# Edits to a nanobody directed at a resolvase N-terminal domain

The target is the N-terminal domain of a bacterial resolvase.

Target sequence: MFRAGLYARVSTDDQQTMPLQIRALREYTVRRGWMIALQVKEIGSGASERQLREKLLEAARRREIDVVLVWRLDRWGRSVADLLATLQELEHLGVGFVSLTEALDL

Starting nanobody, numbered sequentially along the chain: EVQLVESGGGLVQPGGSLRLSCTASGMTDGIISMGWYRQAPGNQRELAATISSGGRTNYADSVKGRFTISRDKNTVYLQMNSLKPEDTAVYYCHLLRRDSPYIDRDYWGQGTQVTVSS

All structures described here are predicted, and every binding outcome is computed from them rather than measured.

(1) Tyr102 to Arg, Ile103 to Phe and Asp106 to Thr, applied to the binder's CDR3 loop, yield a far looser predicted binder. In the starting design, Tyr102 and Asp106 pair backbone to backbone with target Lys41 and Ala37, Ile103 rests against target Lys55, and Asp106 forms a salt bridge with target Arg26. The mutant cannot be placed reliably, and no single edit can be blamed. The starting design remains the incumbent.

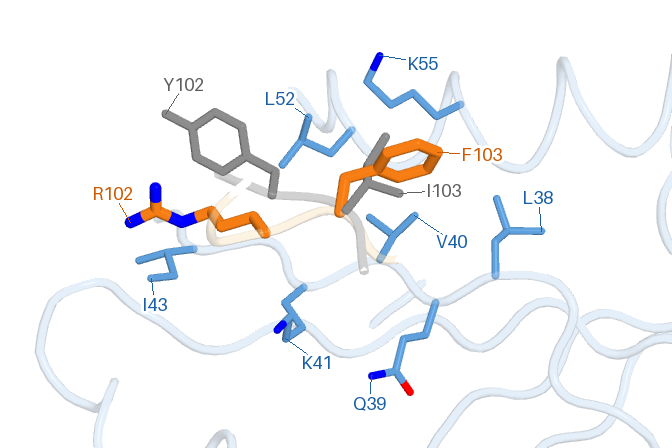
Tyr102 to Arg and Ile103 to Phe near target Lys41, Leu52 and Lys55, with old side chains gray, new ones orange and target residues blue. Only one of the repeated predictions is pictured each time, with dashes for its possible hydrogen bonds; a bond that most other predictions lack is treated as absent in the text.

(2) The mutant with Tyr102 to Phe and Asp104 to Ser is predicted to bind worse. Asp104 had hydrogen-bonded to target Gln39 and paired its charge with target Lys41. The binder now sits elsewhere, with Phe102 among target Leu73, Leu83, Leu84 and Leu87, and Ser104 bonded to the backbone of target Phe97. This hydrophobic patch appears a poor substitute for the original site.

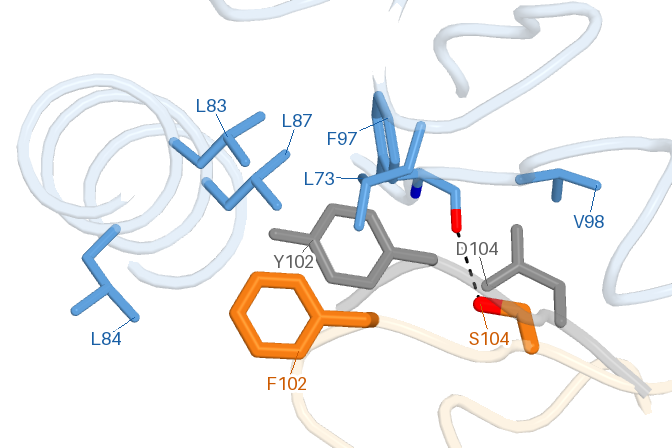
Tyr102 to Phe and Asp104 to Ser near target Leu73, Leu83 and Phe97, with the old binder laid onto the new pose.

(3) With Arg98 to Leu and Arg105 to Leu, the modelled interaction suffers greatly. Arg98 had been close to the like charge of target Lys41, and Arg105 had lain against target Leu38, so leucine looks reasonable at both positions. Yet no dependable pose emerges, a result the old contacts do not explain.

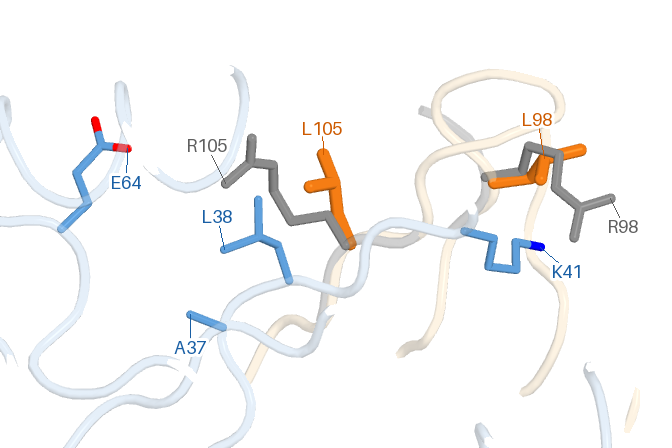
Arg98 to Leu and Arg105 to Leu near target Leu38, Lys41 and Glu64.

(4) The binder bearing Leu96 to Lys and Arg105 to Asp is expected to engage far less tightly than the incumbent. Its placement is uncertain. Repulsion may contribute, since lysine replaces a CDR3 leucine that grazed target Arg26, while aspartate brings a negative charge toward target Glu64.

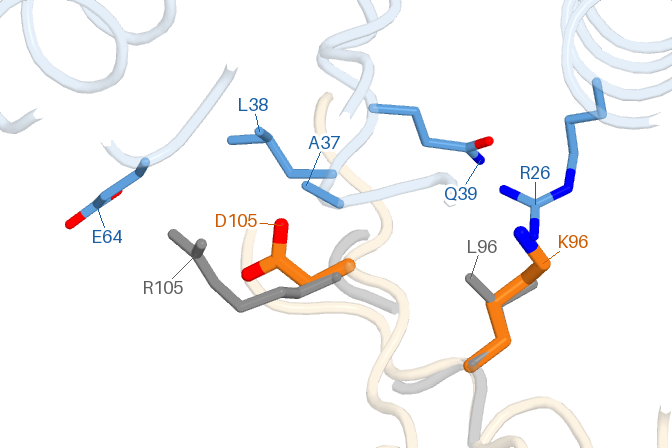
Leu96 to Lys and Arg105 to Asp, laid onto the earlier pose, near target Arg26, Leu38 and Glu64.

(5) Leu96 to Pro amounts to a large upgrade in predicted binding. Unlike the leucine, which brushed target Arg26, proline has no persistent contact. Elsewhere, binder framework residues Gln44 and Tyr92 gain packing against target Val30 and Met35, and binder Arg45 bonds to the backbone of target Trp34, while binder Asp104 and Asp106 lose their salt bridges. The benefit is presumably indirect, through a change in how the loop and framework sit. This mutant becomes the incumbent.

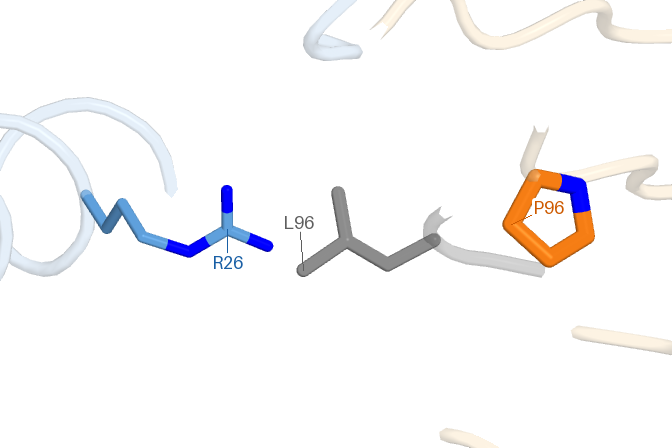
Leu96 to Pro beside target Arg26.

(6) The mutant with Asp104 to Tyr and Arg105 to Gln loses much of its predicted affinity. In an altered pose, Tyr104 lies against target Leu38, Val40, Leu52 and Lys55, and Gln105 hydrogen-bonds to target Lys41. These new contacts apparently fail to compensate for the old arrangement, which in the incumbent includes a salt bridge from Arg105 to target Glu64.

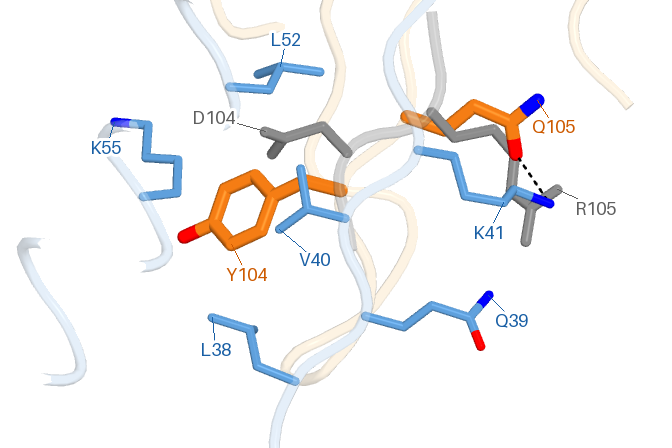
Asp104 to Tyr and Arg105 to Gln near target Leu38, Val40 and Lys41, with the old binder laid onto the new pose.

(7) Tyr102 to Trp and Asp104 to Trp yield a much looser binder in the prediction. The original residues make backbone hydrogen bonds with Lys41 and Gln39 of a target strand, whereas the mutant finds no convincing position. Two bulky indole rings may be hard to accommodate while the backbones stay paired.

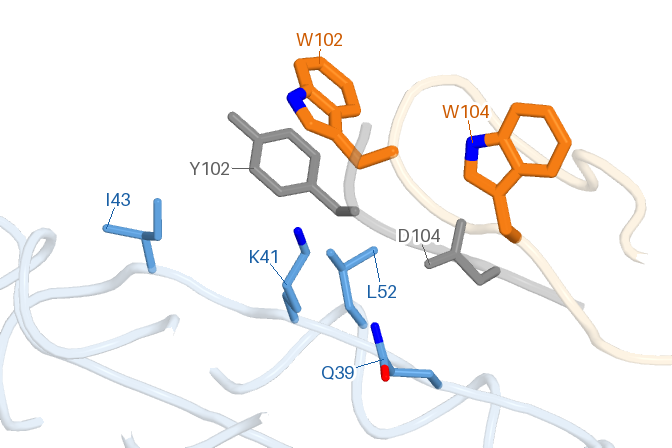
Tyr102 to Trp and Asp104 to Trp, laid onto the earlier pose, near target Gln39, Lys41 and Leu52.

(8) The mutant combining Ile103 to Leu, Asp104 to Leu and Asp106 to Pro is computed to bind far worse. Its pose is unresolved. Asp106 had paired with the backbone of target Ala37, and proline, which lacks an amide hydrogen, is ill suited to such pairing, although the other edits may matter as much.

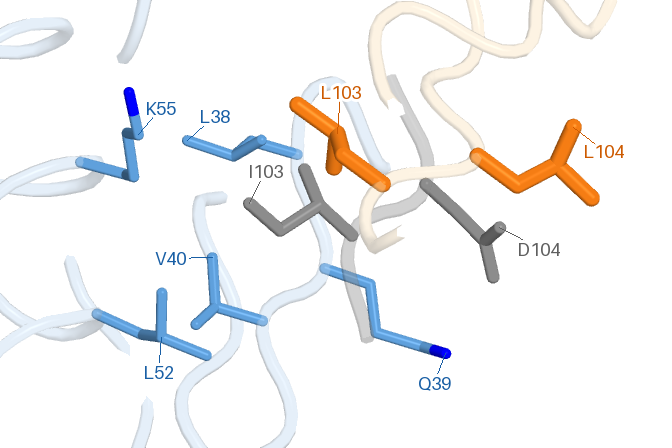
Ile103 to Leu and Asp104 to Leu, laid onto the earlier pose, near target Gln39, Val40 and Lys55.

(9) With Tyr102 to Ile, Ile103 to Leu and Asp104 to Arg, the predicted interaction suffers severely. The replaced stretch had run along target Gln39 to Lys41 and touched target Leu52 and Lys55; no trustworthy pose survives. Arg104 could be repelled by target Lys41, but its effect is not isolated.

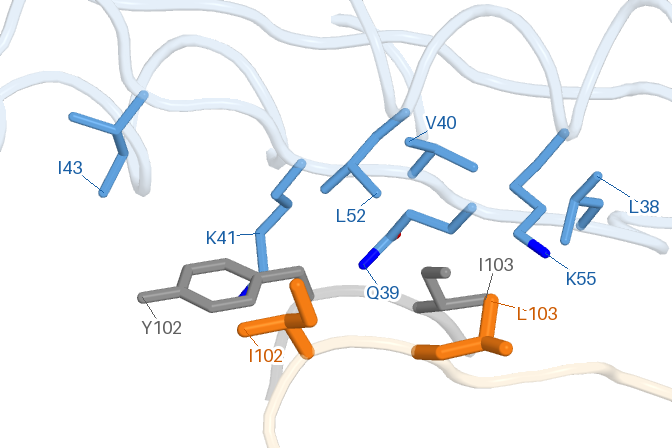
Tyr102 to Ile and Ile103 to Leu, laid onto the earlier pose, near target Lys41, Leu52 and Lys55.

(10) The binder bearing only Ile103 to Leu is modelled to engage far less tightly than the incumbent. The side chain trades target Lys55 for target Leu38, binder Asp106 picks up target Ile36, and binder Trp108 parts from target Met1. These shifts seem small for so large a loss. One possibility is that isoleucine, branched at its beta carbon, better supports the extended backbone needed for strand pairing.

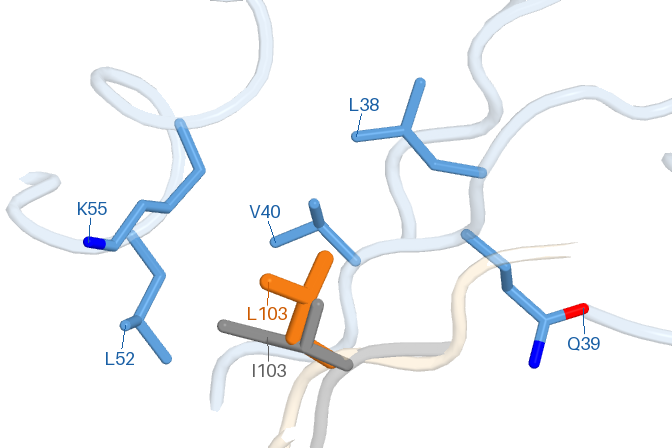
Ile103 to Leu near target Leu38, Val40 and Lys55.

(11) Arg105 to Met with Asp106 to Tyr counts as roughly neutral for predicted binding. Met105 still lies against target Leu38 but gives up the salt bridge to target Glu64. Tyr106 keeps the backbone pairing with target Ala37, hydrogen-bonds to target Arg26 and covers target Ile36. Gains and losses plausibly cancel, and neither edit is kept.

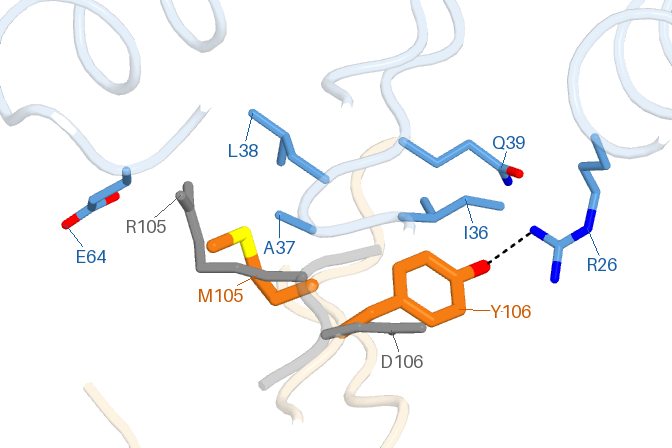
Arg105 to Met and Asp106 to Tyr near target Arg26, Ile36, Leu38 and Glu64.

(12) The mutant with Tyr102 to Trp, Ile103 to Thr and Asp104 to Ile loses computed affinity heavily. The pairing with target Gln39 and Lys41 gives way to an uncertain placement. Threonine is beta-branched but polar, so branching at position 103 does not by itself rescue this combination.

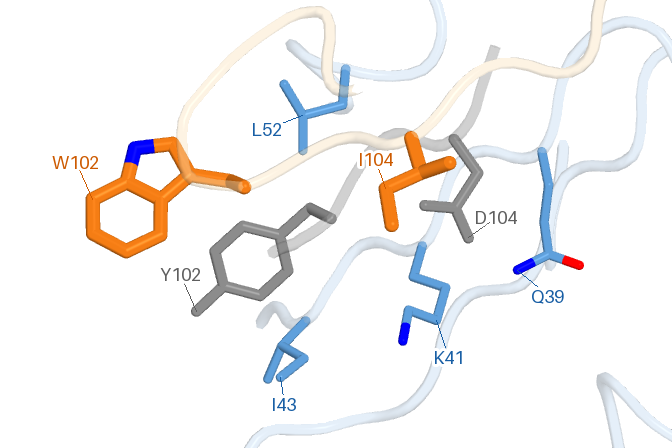
Tyr102 to Trp and Asp104 to Ile, laid onto the earlier pose, near target Gln39, Lys41 and Ile43.

(13) Asp99 to Glu yields a binder predicted to be about equivalent to the incumbent. Neither residue at this CDR3 position holds a lasting contact with the target, and the charge is conserved, which fits the lack of effect. The incumbent stays.

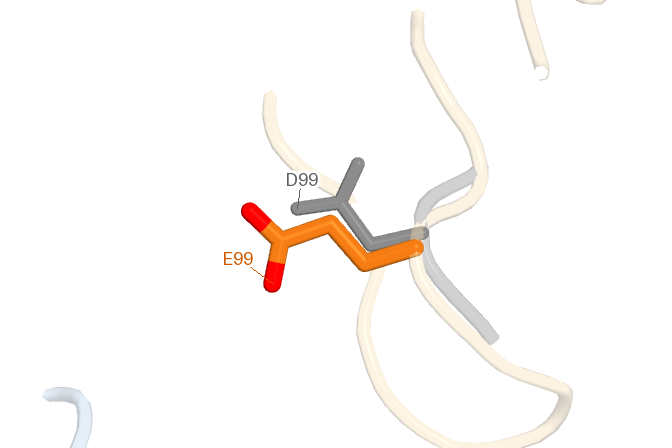
Asp99 to Glu, with no target residue near enough to be drawn.

(14) The mutant with Tyr102 to Ser and Asp104 to Pro is expected to bind far worse. No reliable complex is obtained. Serine lacks the ring that lay against target Lys41 and Leu52, and proline probably disturbs the backbone pairing with target Gln39; either could account for the loss.

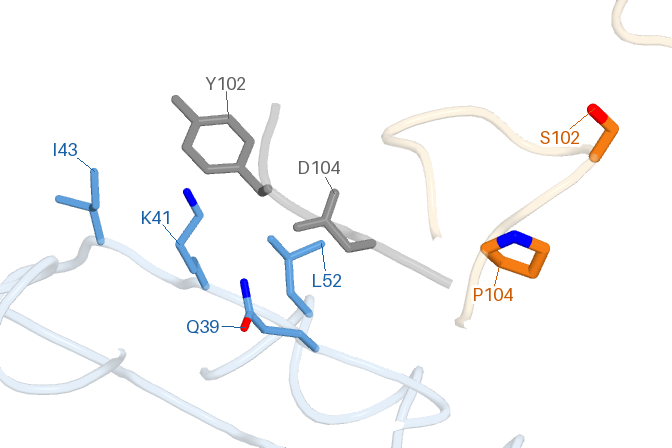
Tyr102 to Ser and Asp104 to Pro, laid onto the earlier pose, near target Gln39, Lys41 and Leu52.

(15) With Ile103 to Val and Asp106 to Glu, the modelled interaction is essentially unaffected. Val103 meets target Val40 in place of Lys55. The longer Glu106 reaches target Arg26 for a salt bridge and touches target Ile36, but binder Asp104 loses a hydrogen bond to target Gln39, perhaps offsetting the gain. The pair is not adopted.

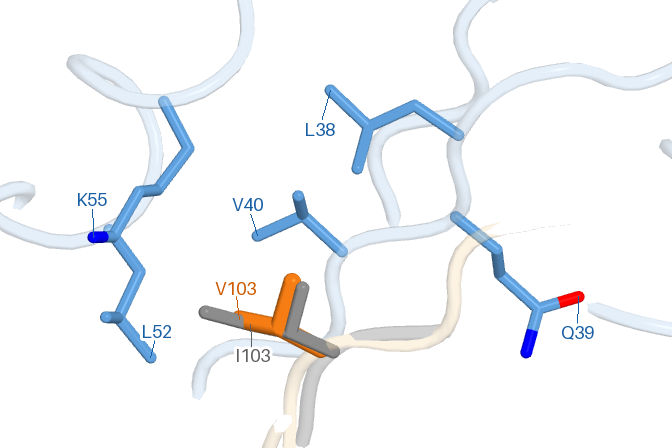
Ile103 to Val near target Val40, Leu52 and Lys55.

(16) The binder bearing Ile103 to Val alone is predicted to engage about as tightly as the incumbent. Again the contact moves from target Lys55 to target Val40. Tolerance of valine but not leucine supports the inference that this position prefers a beta-branched hydrophobic residue. Ile103 is retained.

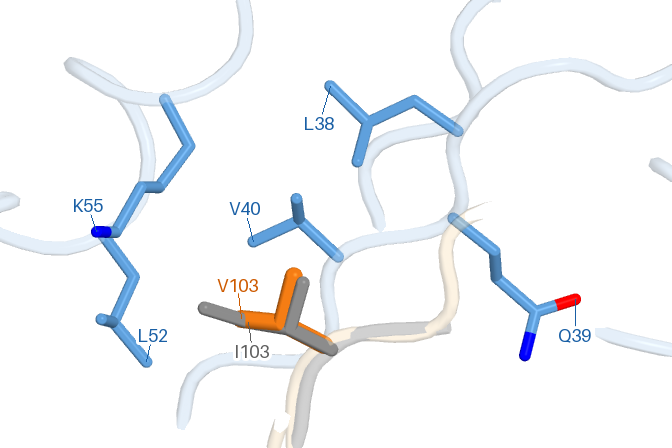
Ile103 to Val near target Leu38, Val40 and Lys55.

(17) Asp29 to Phe, Asp99 to Glu and Asp106 to Glu together represent an upgrade to predicted binding. Glu106 adds a salt bridge to target Arg26 and packing against target Ile36 while staying paired with target Ala37. Glu99 only skims target Lys55, which the like-charged binder Arg105 now approaches, and position 29, in CDR1, has no stable contact before or after. Both glutamates appeared in neutral mutants and Phe29 is untested alone, so the credit cannot be assigned. All three edits pass into the new incumbent.

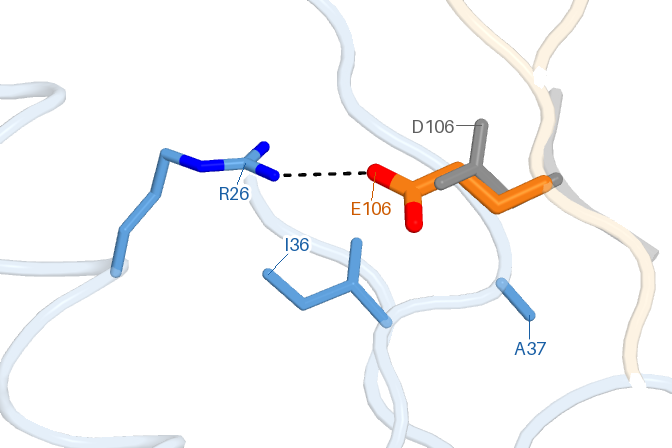
Asp106 to Glu near target Arg26, Ile36 and Ala37.

(18) The mutant with Pro96 to Val and Glu99 to Asp gains predicted affinity. Neither new residue keeps in contact with the target. Binder Arg105 is no longer close to target Lys55, although binder Glu1 nears target Glu64, exchanging one like-charge pair for another. The contacts thus offer no clear explanation, but proline is evidently not essential at position 96. This mutant becomes the incumbent.

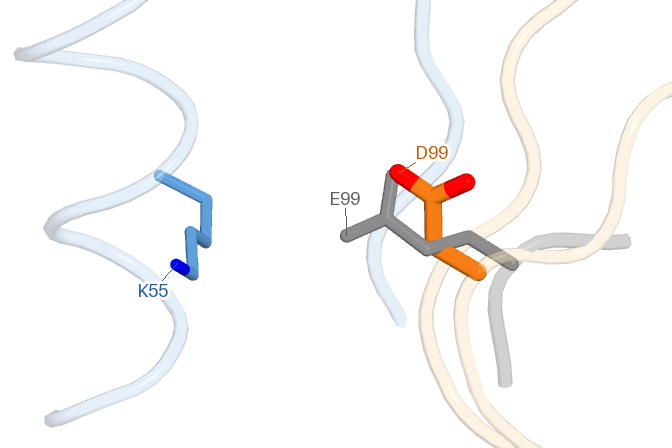
Glu99 to Asp near target Lys55.

(19) Tyr102 to Arg and Glu106 to His yield a looser predicted binder. Both positions keep their backbone hydrogen bonds. Arg102 still touches target Lys41 and Leu52 but lacks the tyrosine's contact with target Ile43, and His106 forfeits the salt bridge to target Arg26. A more positive loop probably suits this basic surface less well, and the edits are discarded.

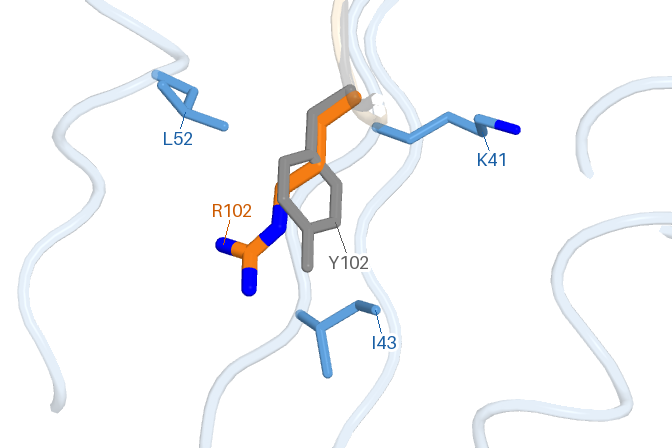
Tyr102 to Arg near target Lys41, Ile43 and Leu52.

The best design overall is mutant 18, which differs from the start by Asp29 to Phe, Leu96 to Val and Asp106 to Glu. It is predicted to bind far better than the starting nanobody, and its interface is modelled with confidence.

Final sequence: EVQLVESGGGLVQPGGSLRLSCTASGMTFGIISMGWYRQAPGNQRELAATISSGGRTNYADSVKGRFTISRDKNTVYLQMNSLKPEDTAVYYCHLVRRDSPYIDREYWGQGTQVTVSS

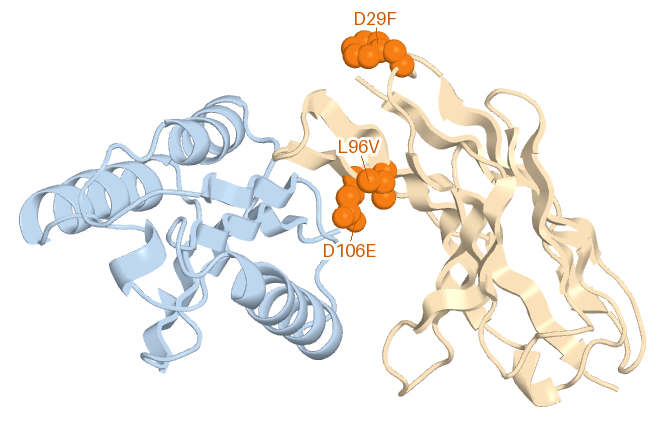
The final complex, with the target pale blue, the binder pale orange and side chains that differ from the start as orange spheres.

The predictions favor a binder whose CDR3 runs alongside a target strand, with positions 102, 104 and 106 hydrogen-bonded through the backbone to target Lys41, Gln39 and Ala37. Tyrosine suits position 102, where it covers target Lys41, Ile43 and Leu52, and aspartate suits position 104. Every mutant that replaces either fares worse, though always with accompanying edits. Position 103 favors isoleucine or valine. Position 105 favors a long side chain against target Leu38, with arginine also reaching target Glu64, and position 106 is suited by one that reaches target Arg26 and Ile36, as glutamate does.

Binder framework residues Gln44, Arg45, Tyr92 and Trp108 complete the modelled interface around target Val30, Trp34, Met35 and Ile36. Position 96 matters without steady contact, and the better designs carry a compact proline or valine there. The predictions argue most directly against leucine at 96 or 103 and, from combined edits only, against proline at 104 or 106, bulky residues at 104, and added positive charge facing target Arg26 or Lys41.